# Reading a minibinder interface on a halobacterial HEAT repeat protein

A threonine near the end of a helix sat in the middle of this binding site, with a histidine and a lysine close by and the N-terminal tail off to one side. The target was a HEAT repeat-containing protein from Halobacteria, possibly a single domain of it, and an 87-residue minibinder faced it with a sheet of strands. All structures and effects on binding here were computed, not measured, and may be mistaken.

Target sequence: MSSRTPTEYVEKATDSSASEADRKEAIHALKTANECDELAAIVRNHDIEAQFRKEALEAMGTSQCDGTLQLLVDEEVLDSDMQSRAVEILDSMQQ

Starting binder sequence: NNFESKDTTIDIKDGRIFIVYISEKYIIRLNLEIYKDDNGKEQALLAIFFKGEIYFVEDIGEELAKMTDDERVETMLEVLKEFIEEQ

Folding the sequences together gives this model.
């Protein structure tokens, strides 16, 4: 229907005035578009509510984002719950 | 001498289907994602990548979610054909 840039989906995902459903759909659109770096940026951003950061983290669980996820894990900048989940996702992809 | 090369590649992995179409006039990629929403309902998103832009195909996700992978590929190729005809 209409074209959008990855930046527009990132803006929607981070828009606190948008509905929960619209923000999660934007995160899945970033996943569909293989925007691994943008997903990682959402995960790192403490100004974004934890539910959306977690959604973005789960969305990184693809073969396309495995390298970006590994870098995110190696940085050790996430809180303990998010860090543990990131390691679990990465381990499940590397079996 | 040599003719233009047309190539369509299809890759299916981890609930995702990728189609890459290359011709003299067009380079078009399609990605299909199947995922479960918070209620456990399967959802589908189909995106077309062309000239640095992303187009999402609307109103087809519920049908795509219920299809087999073979049916999904056939549908994606039909969408690709229609997209090319509109260009």
């Amino acid at each position: 229907m209409s074209s959008r840039t990855p930046t527009e989906y990132v803006e929607k995902a981070t828009d606190s005035s948008a509905s929960e459903a619209d923000r999660k759909e934007a995160i899945h659109a970033l996943k569909t578009a293989n925007e691994c770096d943008e997903l990682a940026a959402i995960v790192r951003n403490h100004d974004i509510e934890a539910q959306f950061r977690k959604e973005a983290l789960e969305a990184m669980g693809t073969s396309q984002c495995d390298g970006t996820l590994q870098l995110l894990v190696d940085e050790e900048v996430l809180d303990s719950d998010m860090q543990s989940r990131a390691v679990e996702i990465l381990d499940s992809m590397q079996q | 001498n040599n003719f233009e090369s047309k190539d369509t590649t299809i890759d299916i992995k981890d609930g995702r289907i990728f189609i890459v179409y290359i011709s003299e006039k067009y380079i078009i990629r399609l990605n299909l994602e199947i995922y479960k929403d918070d209620n456990g309902k399967e959802q589908a998103l189909l995106a077309i990548f062309f000239k640095g832009e992303i187009y999402f195909v609307e109103d087809i996700g519920e049908e795509l979610a219920k299809m087999t992978d073979d049916e999904r590929v056939e549908t994606m190729l039909e969408v690709l054909k229609e997209f090319i005809e509109e260009q």

Each mutant was made from, and compared with, the working design, meaning the best binder up to that point.

## Strands 2 to 4 and the target's central helix

The first mutant carried R16->W on strand 2 and was predicted to bind more tightly. The arginine had hydrogen bonded to target N34, Q64 and the K31 backbone while resting against T62. Tryptophan gave up those bonds and lay across target K31, T32 and T62, and binder E33 gained hydrogen bonds to target H28 and T32. A broad ring probably suited the threonine methyl groups and the lysine's carbon chain. This became the working design.

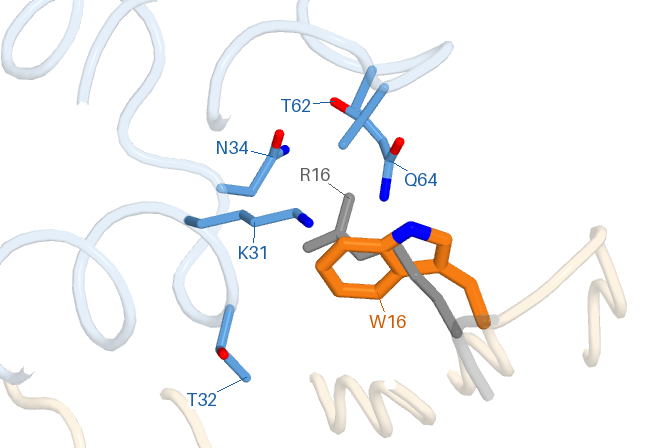
R16->W, with the old side chain in gray, the new one in orange, and target K31, T32, N34, T62 and Q64 in blue. Dashes in these pictures mark polar contacts in a single prediction; a bond that most other predictions lack is treated as absent in the text.

With L45->R on strand 4, predicted affinity rose sharply. Leucine had only leaned on target T32. Arginine kept that contact and added a salt bridge to target E25 and a hydrogen bond to H28. Its long stem apparently stood in for the leucine while its charged tip reached polar partners that leucine could not use. The edit was carried forward.

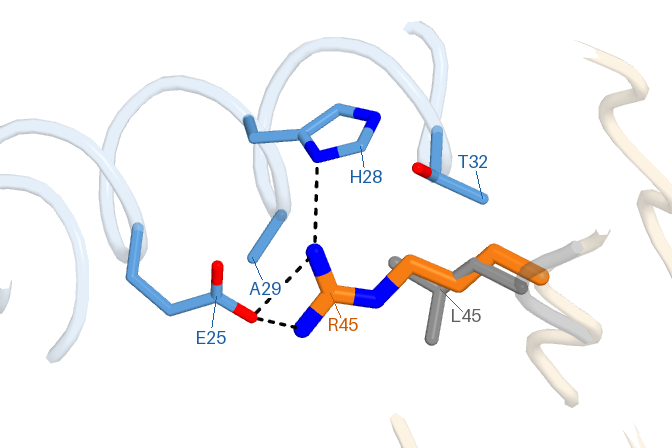
L45->R beside target E25, H28, A29 and T32.

E33->N on strand 3 made predicted affinity fall steeply. The glutamate had hydrogen bonded to target H28 and T32 and lain against K31 in a salt bridge, whereas asparagine only grazed K31 and T32. Charge and reach were lost together, and both may have mattered. The working design kept E33.

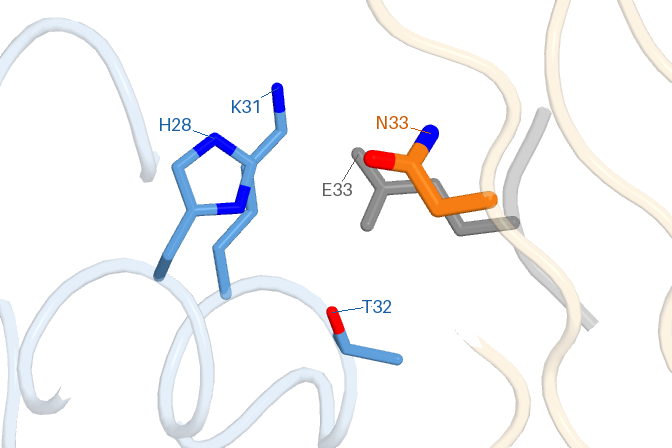
E33->N with target H28, K31 and T32.

The R29->K mutant, also on strand 3, was predicted to bind about as tightly as the working design and was not kept. Arginine had merely brushed target A33, and lysine found no lasting contact, so there seemed little at stake.

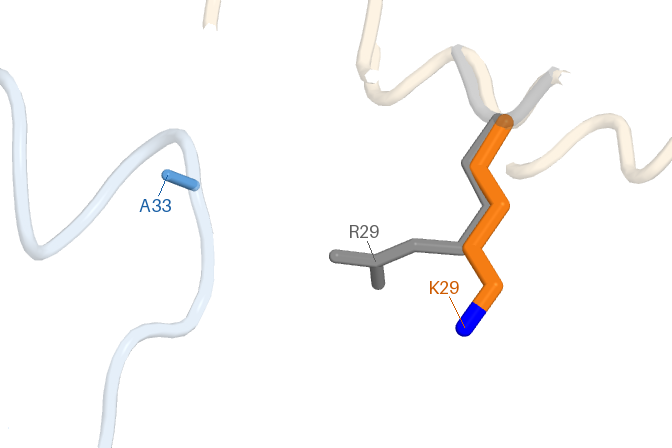
R29->K near target A33.

Combining W16->L with N31->F gave a mutant predicted to bind much more weakly. Of the tryptophan's partners, by then target K31, T32, N34 and T62, leucine retained only T62. Phenylalanine settled against target A33 and N34 but could not replace the asparagine's hydrogen bonds to N34 and the T32 backbone. Either the reduced coverage or the missing bonds could have caused the drop, and both edits were discarded.

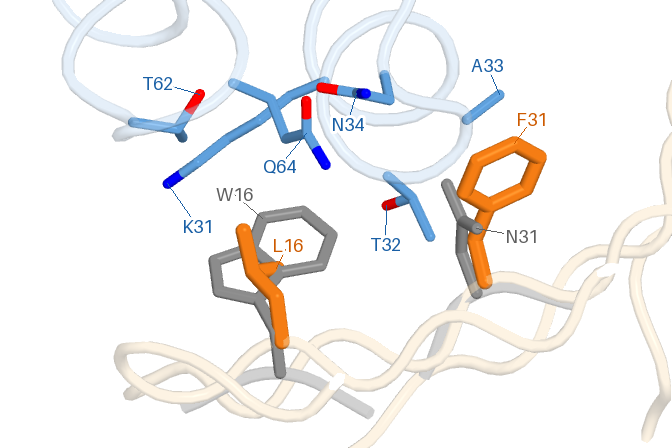
W16->L and N31->F with target K31, T32, A33, N34, T62 and Q64.

Predicted affinity fell a long way with R45->T. Threonine sat against target A29 and T32 but lacked the arginine's links to E25 and H28. Elsewhere, binder W16 lost touch with target N34 and T62, and binder F18 with target Q64. A short, branched side chain was probably unable to reach far enough along the helix, and R45 stayed.

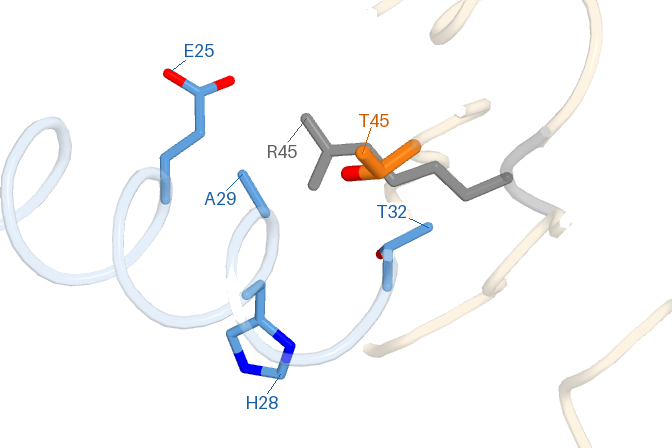
R45->T with target E25, H28, A29 and T32.

R45->Q was predicted to bind more weakly too, though the loss was smaller than with threonine. Glutamine touched target T32 and hydrogen bonded to it, but the bonds to E25 and H28 were again absent, and it was set aside. Leucine, threonine and glutamine all reached T32 and all trailed arginine, which suggested that the advantage lay in a positive tip on a long side chain.

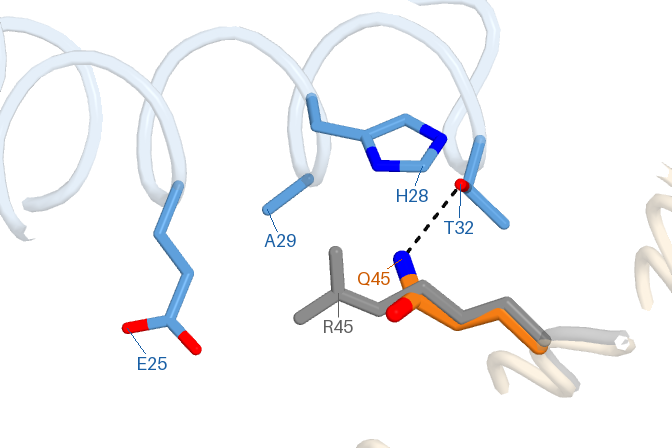
R45->Q facing target E25, H28, A29 and T32.

When W16->F was paired with R45->Q, predicted affinity fell. Phenylalanine covered target T32, N34 and T62 but missed K31, and glutamine again engaged only T32. The loss was broadly like that of R45->Q alone, hinting that the smaller ring cost little, although W16->F was not tested by itself. Neither edit was retained.

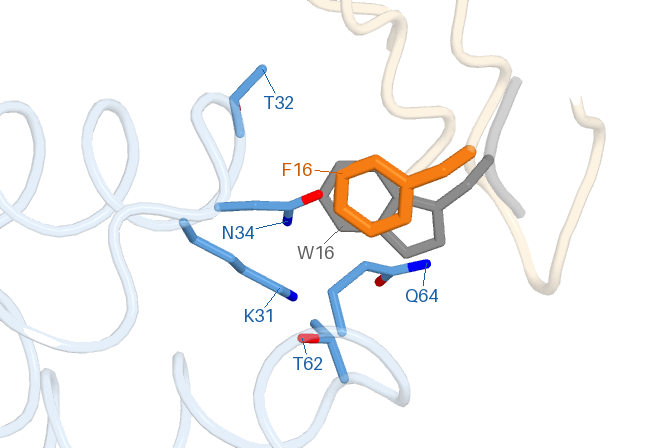
W16->F with target K31, T32, N34, T62 and Q64.

## Strands 4 and 5 near the target's N-terminus

The I48->V mutant on strand 4 was predicted to bind more weakly. Isoleucine had rested on target M1, while valine, one carbon shorter, held no stable contact. Farther away, binder R45 lost its salt bridge to target E25, and binder E33 and Y35 lost their contacts with target H28. The cost may therefore have included a shift in how the whole sheet sat. I48 remained.

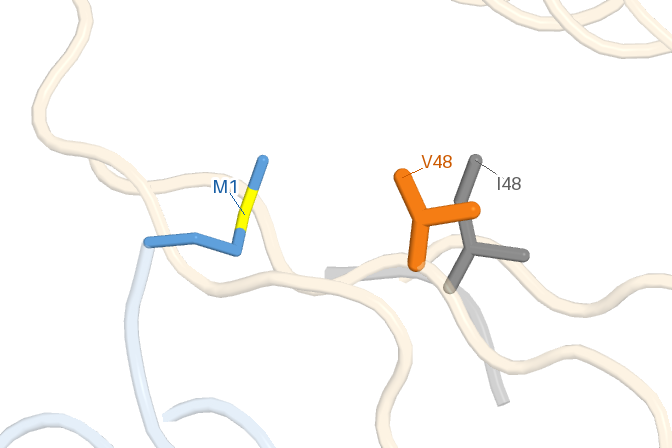
I48->V next to target M1.

F56->L on strand 5 left predicted affinity about level. The ring had lain against target Y9, A29 and T32, whereas leucine only skimmed M1, S2, Y9 and A29. The contacts did not explain why that loss was tolerated. The working design kept F56.

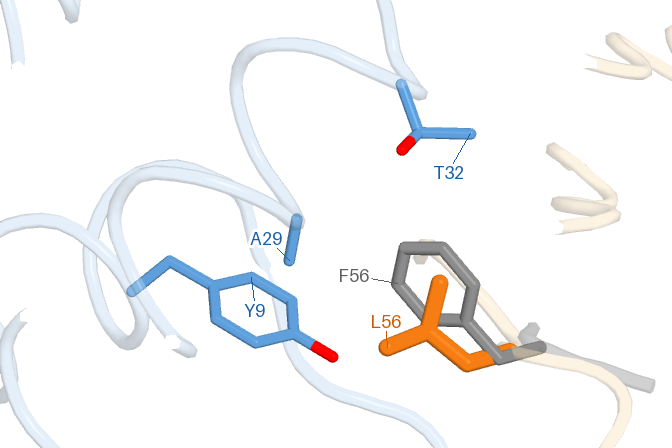
F56->L with target Y9, A29 and T32.

F49->V on strand 4 came together with G52->E in the following loop, and predicted affinity rose. Locally, little changed: valine touched target A33 as phenylalanine had, and glutamate, like glycine, hardly met target T5 and P6. Elsewhere, binder K13 gained a hydrogen bond to target S63 and binder I54 reached target E35, while binder W16 lost target N34. A small resettling of the binder was a possible cause, but neither edit could be credited separately. Both joined the working design.

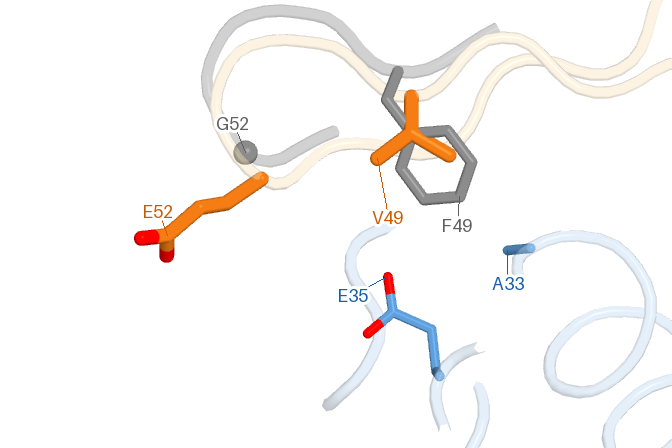
F49->V and G52->E with target A33 and E35.

## The polar middle of the sheet and its rim

A mutant with E33->R and E53->F was predicted to bind more weakly. Arginine still hydrogen bonded to target T32, but it lost the bond to H28 and put a positive charge beside K31, where the salt bridge had been. On strand 5, phenylalanine exchanged a hydrogen bond to target S3 for contact with T5. Charge repulsion was a plausible cause, though the pairing left that unproven. Both edits were dropped.

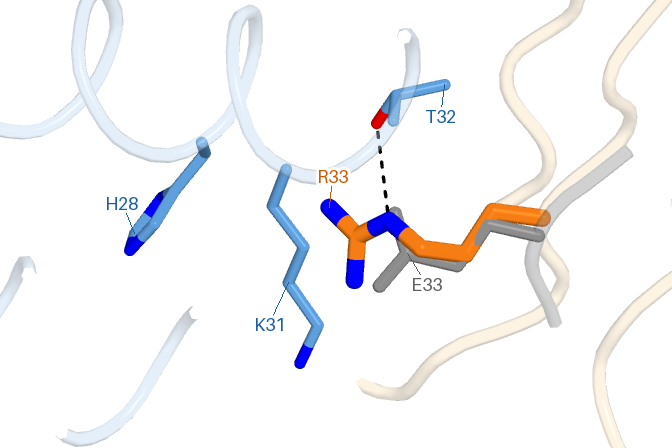
E33->R beside target H28, K31 and T32.

With N31->V and Y35->T, both on strand 3, predicted affinity fell. Asparagine had hydrogen bonded to target N34 and the backbone of T32 and A33, which a valine side chain could not do. Threonine lost the tyrosine's contact with target H28, and binder V49 slipped off target A33. Leaving backbone groups at the helix end without a partner may have been costly, but the two effects could not be separated. The working design stood.

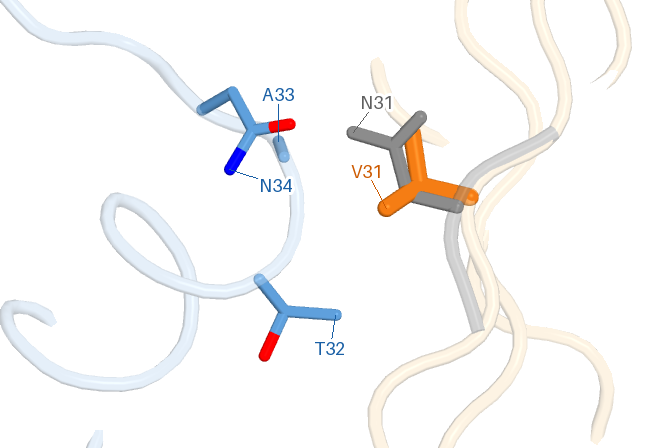
N31->V with target T32, A33 and N34.

E53->D made no clear difference to predicted affinity and was not adopted. The shorter acid stayed against target S3 but no longer hydrogen bonded to it. That bond was presumably worth little, as is common where water can take over.

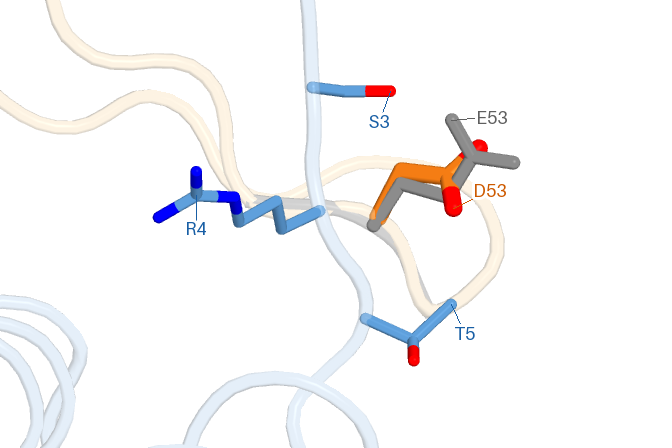
E53->D alongside target S3, R4 and T5.

After Y35->Q, the binder was predicted to hold on about as tightly as before. Tyrosine's contact with target H28 gave way to a glutamine hydrogen bond to K31. Binder E33 also lost its bond to target H28, and binder R45 its contact with target T32. The gain may have offset the losses, and the ring itself did not seem essential. Y35 was left in place.

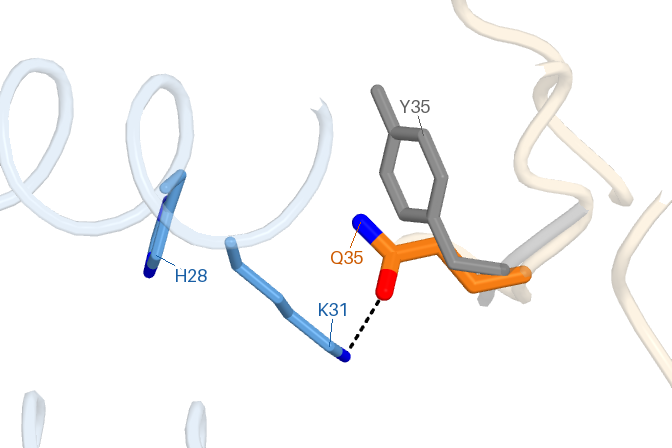
Y35->Q with target H28 and K31.

## The outer strands and the target's loops

Predicted affinity hardly moved with K13->L on strand 1. Lysine had hydrogen bonded to target S63, while leucine made only glancing contact with S63 and Q64. This argued against that bond being the main reason for the earlier gain from F49->V and G52->E. The lysine stayed.

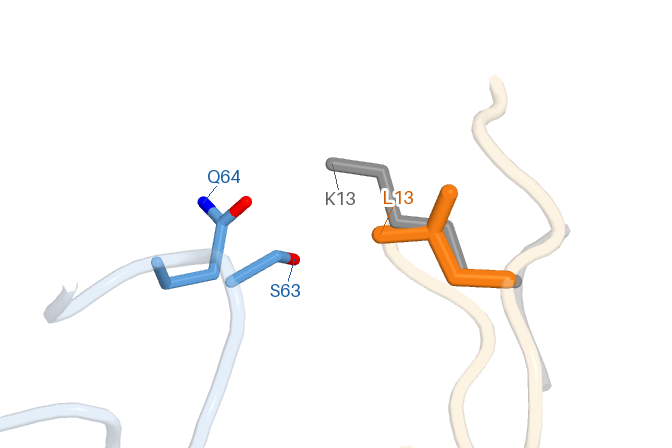
K13->L near target S63 and Q64.

E53->R reversed a charge on strand 5 and left predicted affinity essentially unchanged. Like glutamate, arginine touched target S3 and hydrogen bonded to it, and it added a bond to the S3 backbone and contact with T5. Binder Y55 meanwhile lost target S2. Since glutamate, aspartate and arginine fared alike, charge seemed unimportant here. The edit was not carried forward.

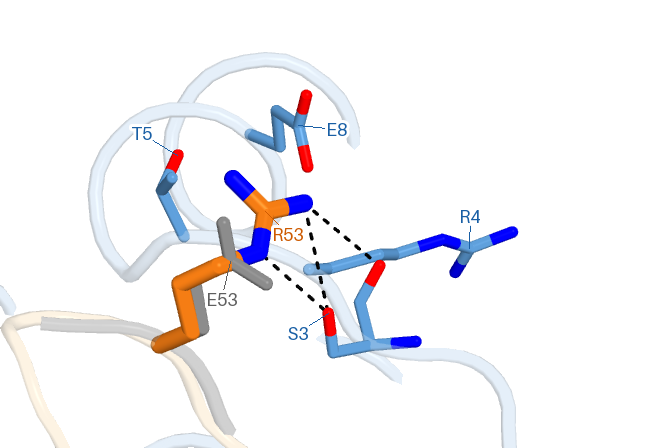
E53->R with target S3, R4, T5 and E8.

The I54->L mutant was predicted to bind about equally well. Both isomers made a backbone-to-backbone hydrogen bond with target R4 and nestled against P6, Y9, A33 and E35. The spot apparently accepted this much hydrophobic bulk with either branching pattern. The working design retained I54.

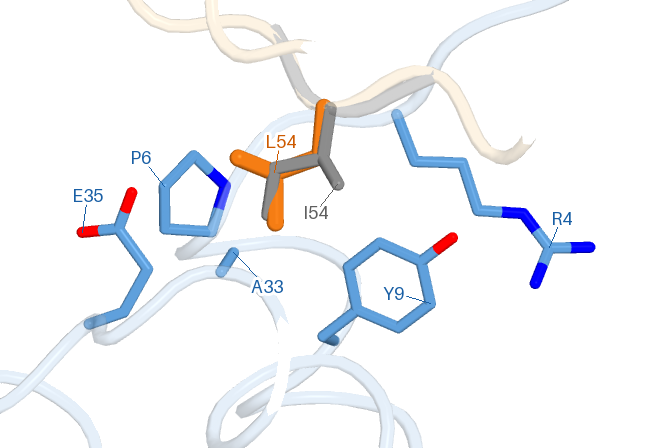
I54->L among target R4, P6, Y9, A33 and E35.

With Y55->S, predicted affinity fell. The tyrosine had stretched along target M1, S2 and S3, whereas serine offered just a hydrogen bond to S3. Binder I48 also lost target M1, binder I54 lost target P6, and binder E53 lost its bond to target S3. New contacts from binder A47 to target T32 and A33 did not make up the difference. The ring probably served as a platform for the target's tail, and Y55 was kept.

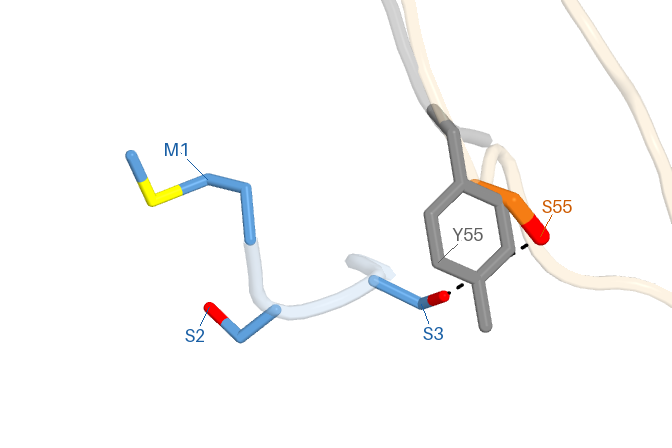
Y55->S with target M1, S2 and S3.

## The interface as a whole

The best design of the series carried R16->W, L45->R, F49->V and G52->E. It was predicted to bind far more tightly than the starting binder, and its interface was modelled with confidence.

Final binder sequence: NNFESKDTTIDIKDGWIFIVYISEKYIIRLNLEIYKDDNGKEQARLAIVFKEEIYFVEDIGEELAKMTDDERVETMLEVLKEFIEEQ

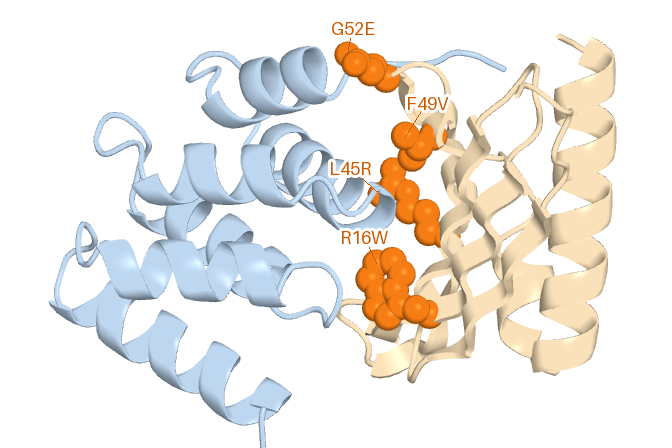
The whole final complex, with the target in pale blue, the binder in pale orange and the side chains that differ from the start as orange spheres.

Along the target's central helix, the predictions favored long side chains of complementary charge: arginine at binder position 45 for target E25, and glutamate at position 33 for target K31, H28 and T32. Beside them, they favored a broad aromatic ring at position 16, with tryptophan covering target K31, T32 and T62. Asparagine at position 31, bonding to the end of the helix, also appeared useful, as did binder V49 with E52, though that evidence came only from paired edits.

At the target's tail, the predictions favored bulk, with isoleucine at binder position 48 against target M1 and tyrosine at position 55 along M1 to S3. Position 54 took isoleucine or leucine, its backbone paired with target R4. Binder positions 13, 29, 35, 53 and 56 tolerated the single edits tried. The changes to avoid, by these predictions, were shorter neutral residues at 33 or 45 and smaller side chains at 48 or 55. Less certainly, they also disfavored a positive charge at 33 beside target K31 and a nonpolar residue at binder position 31.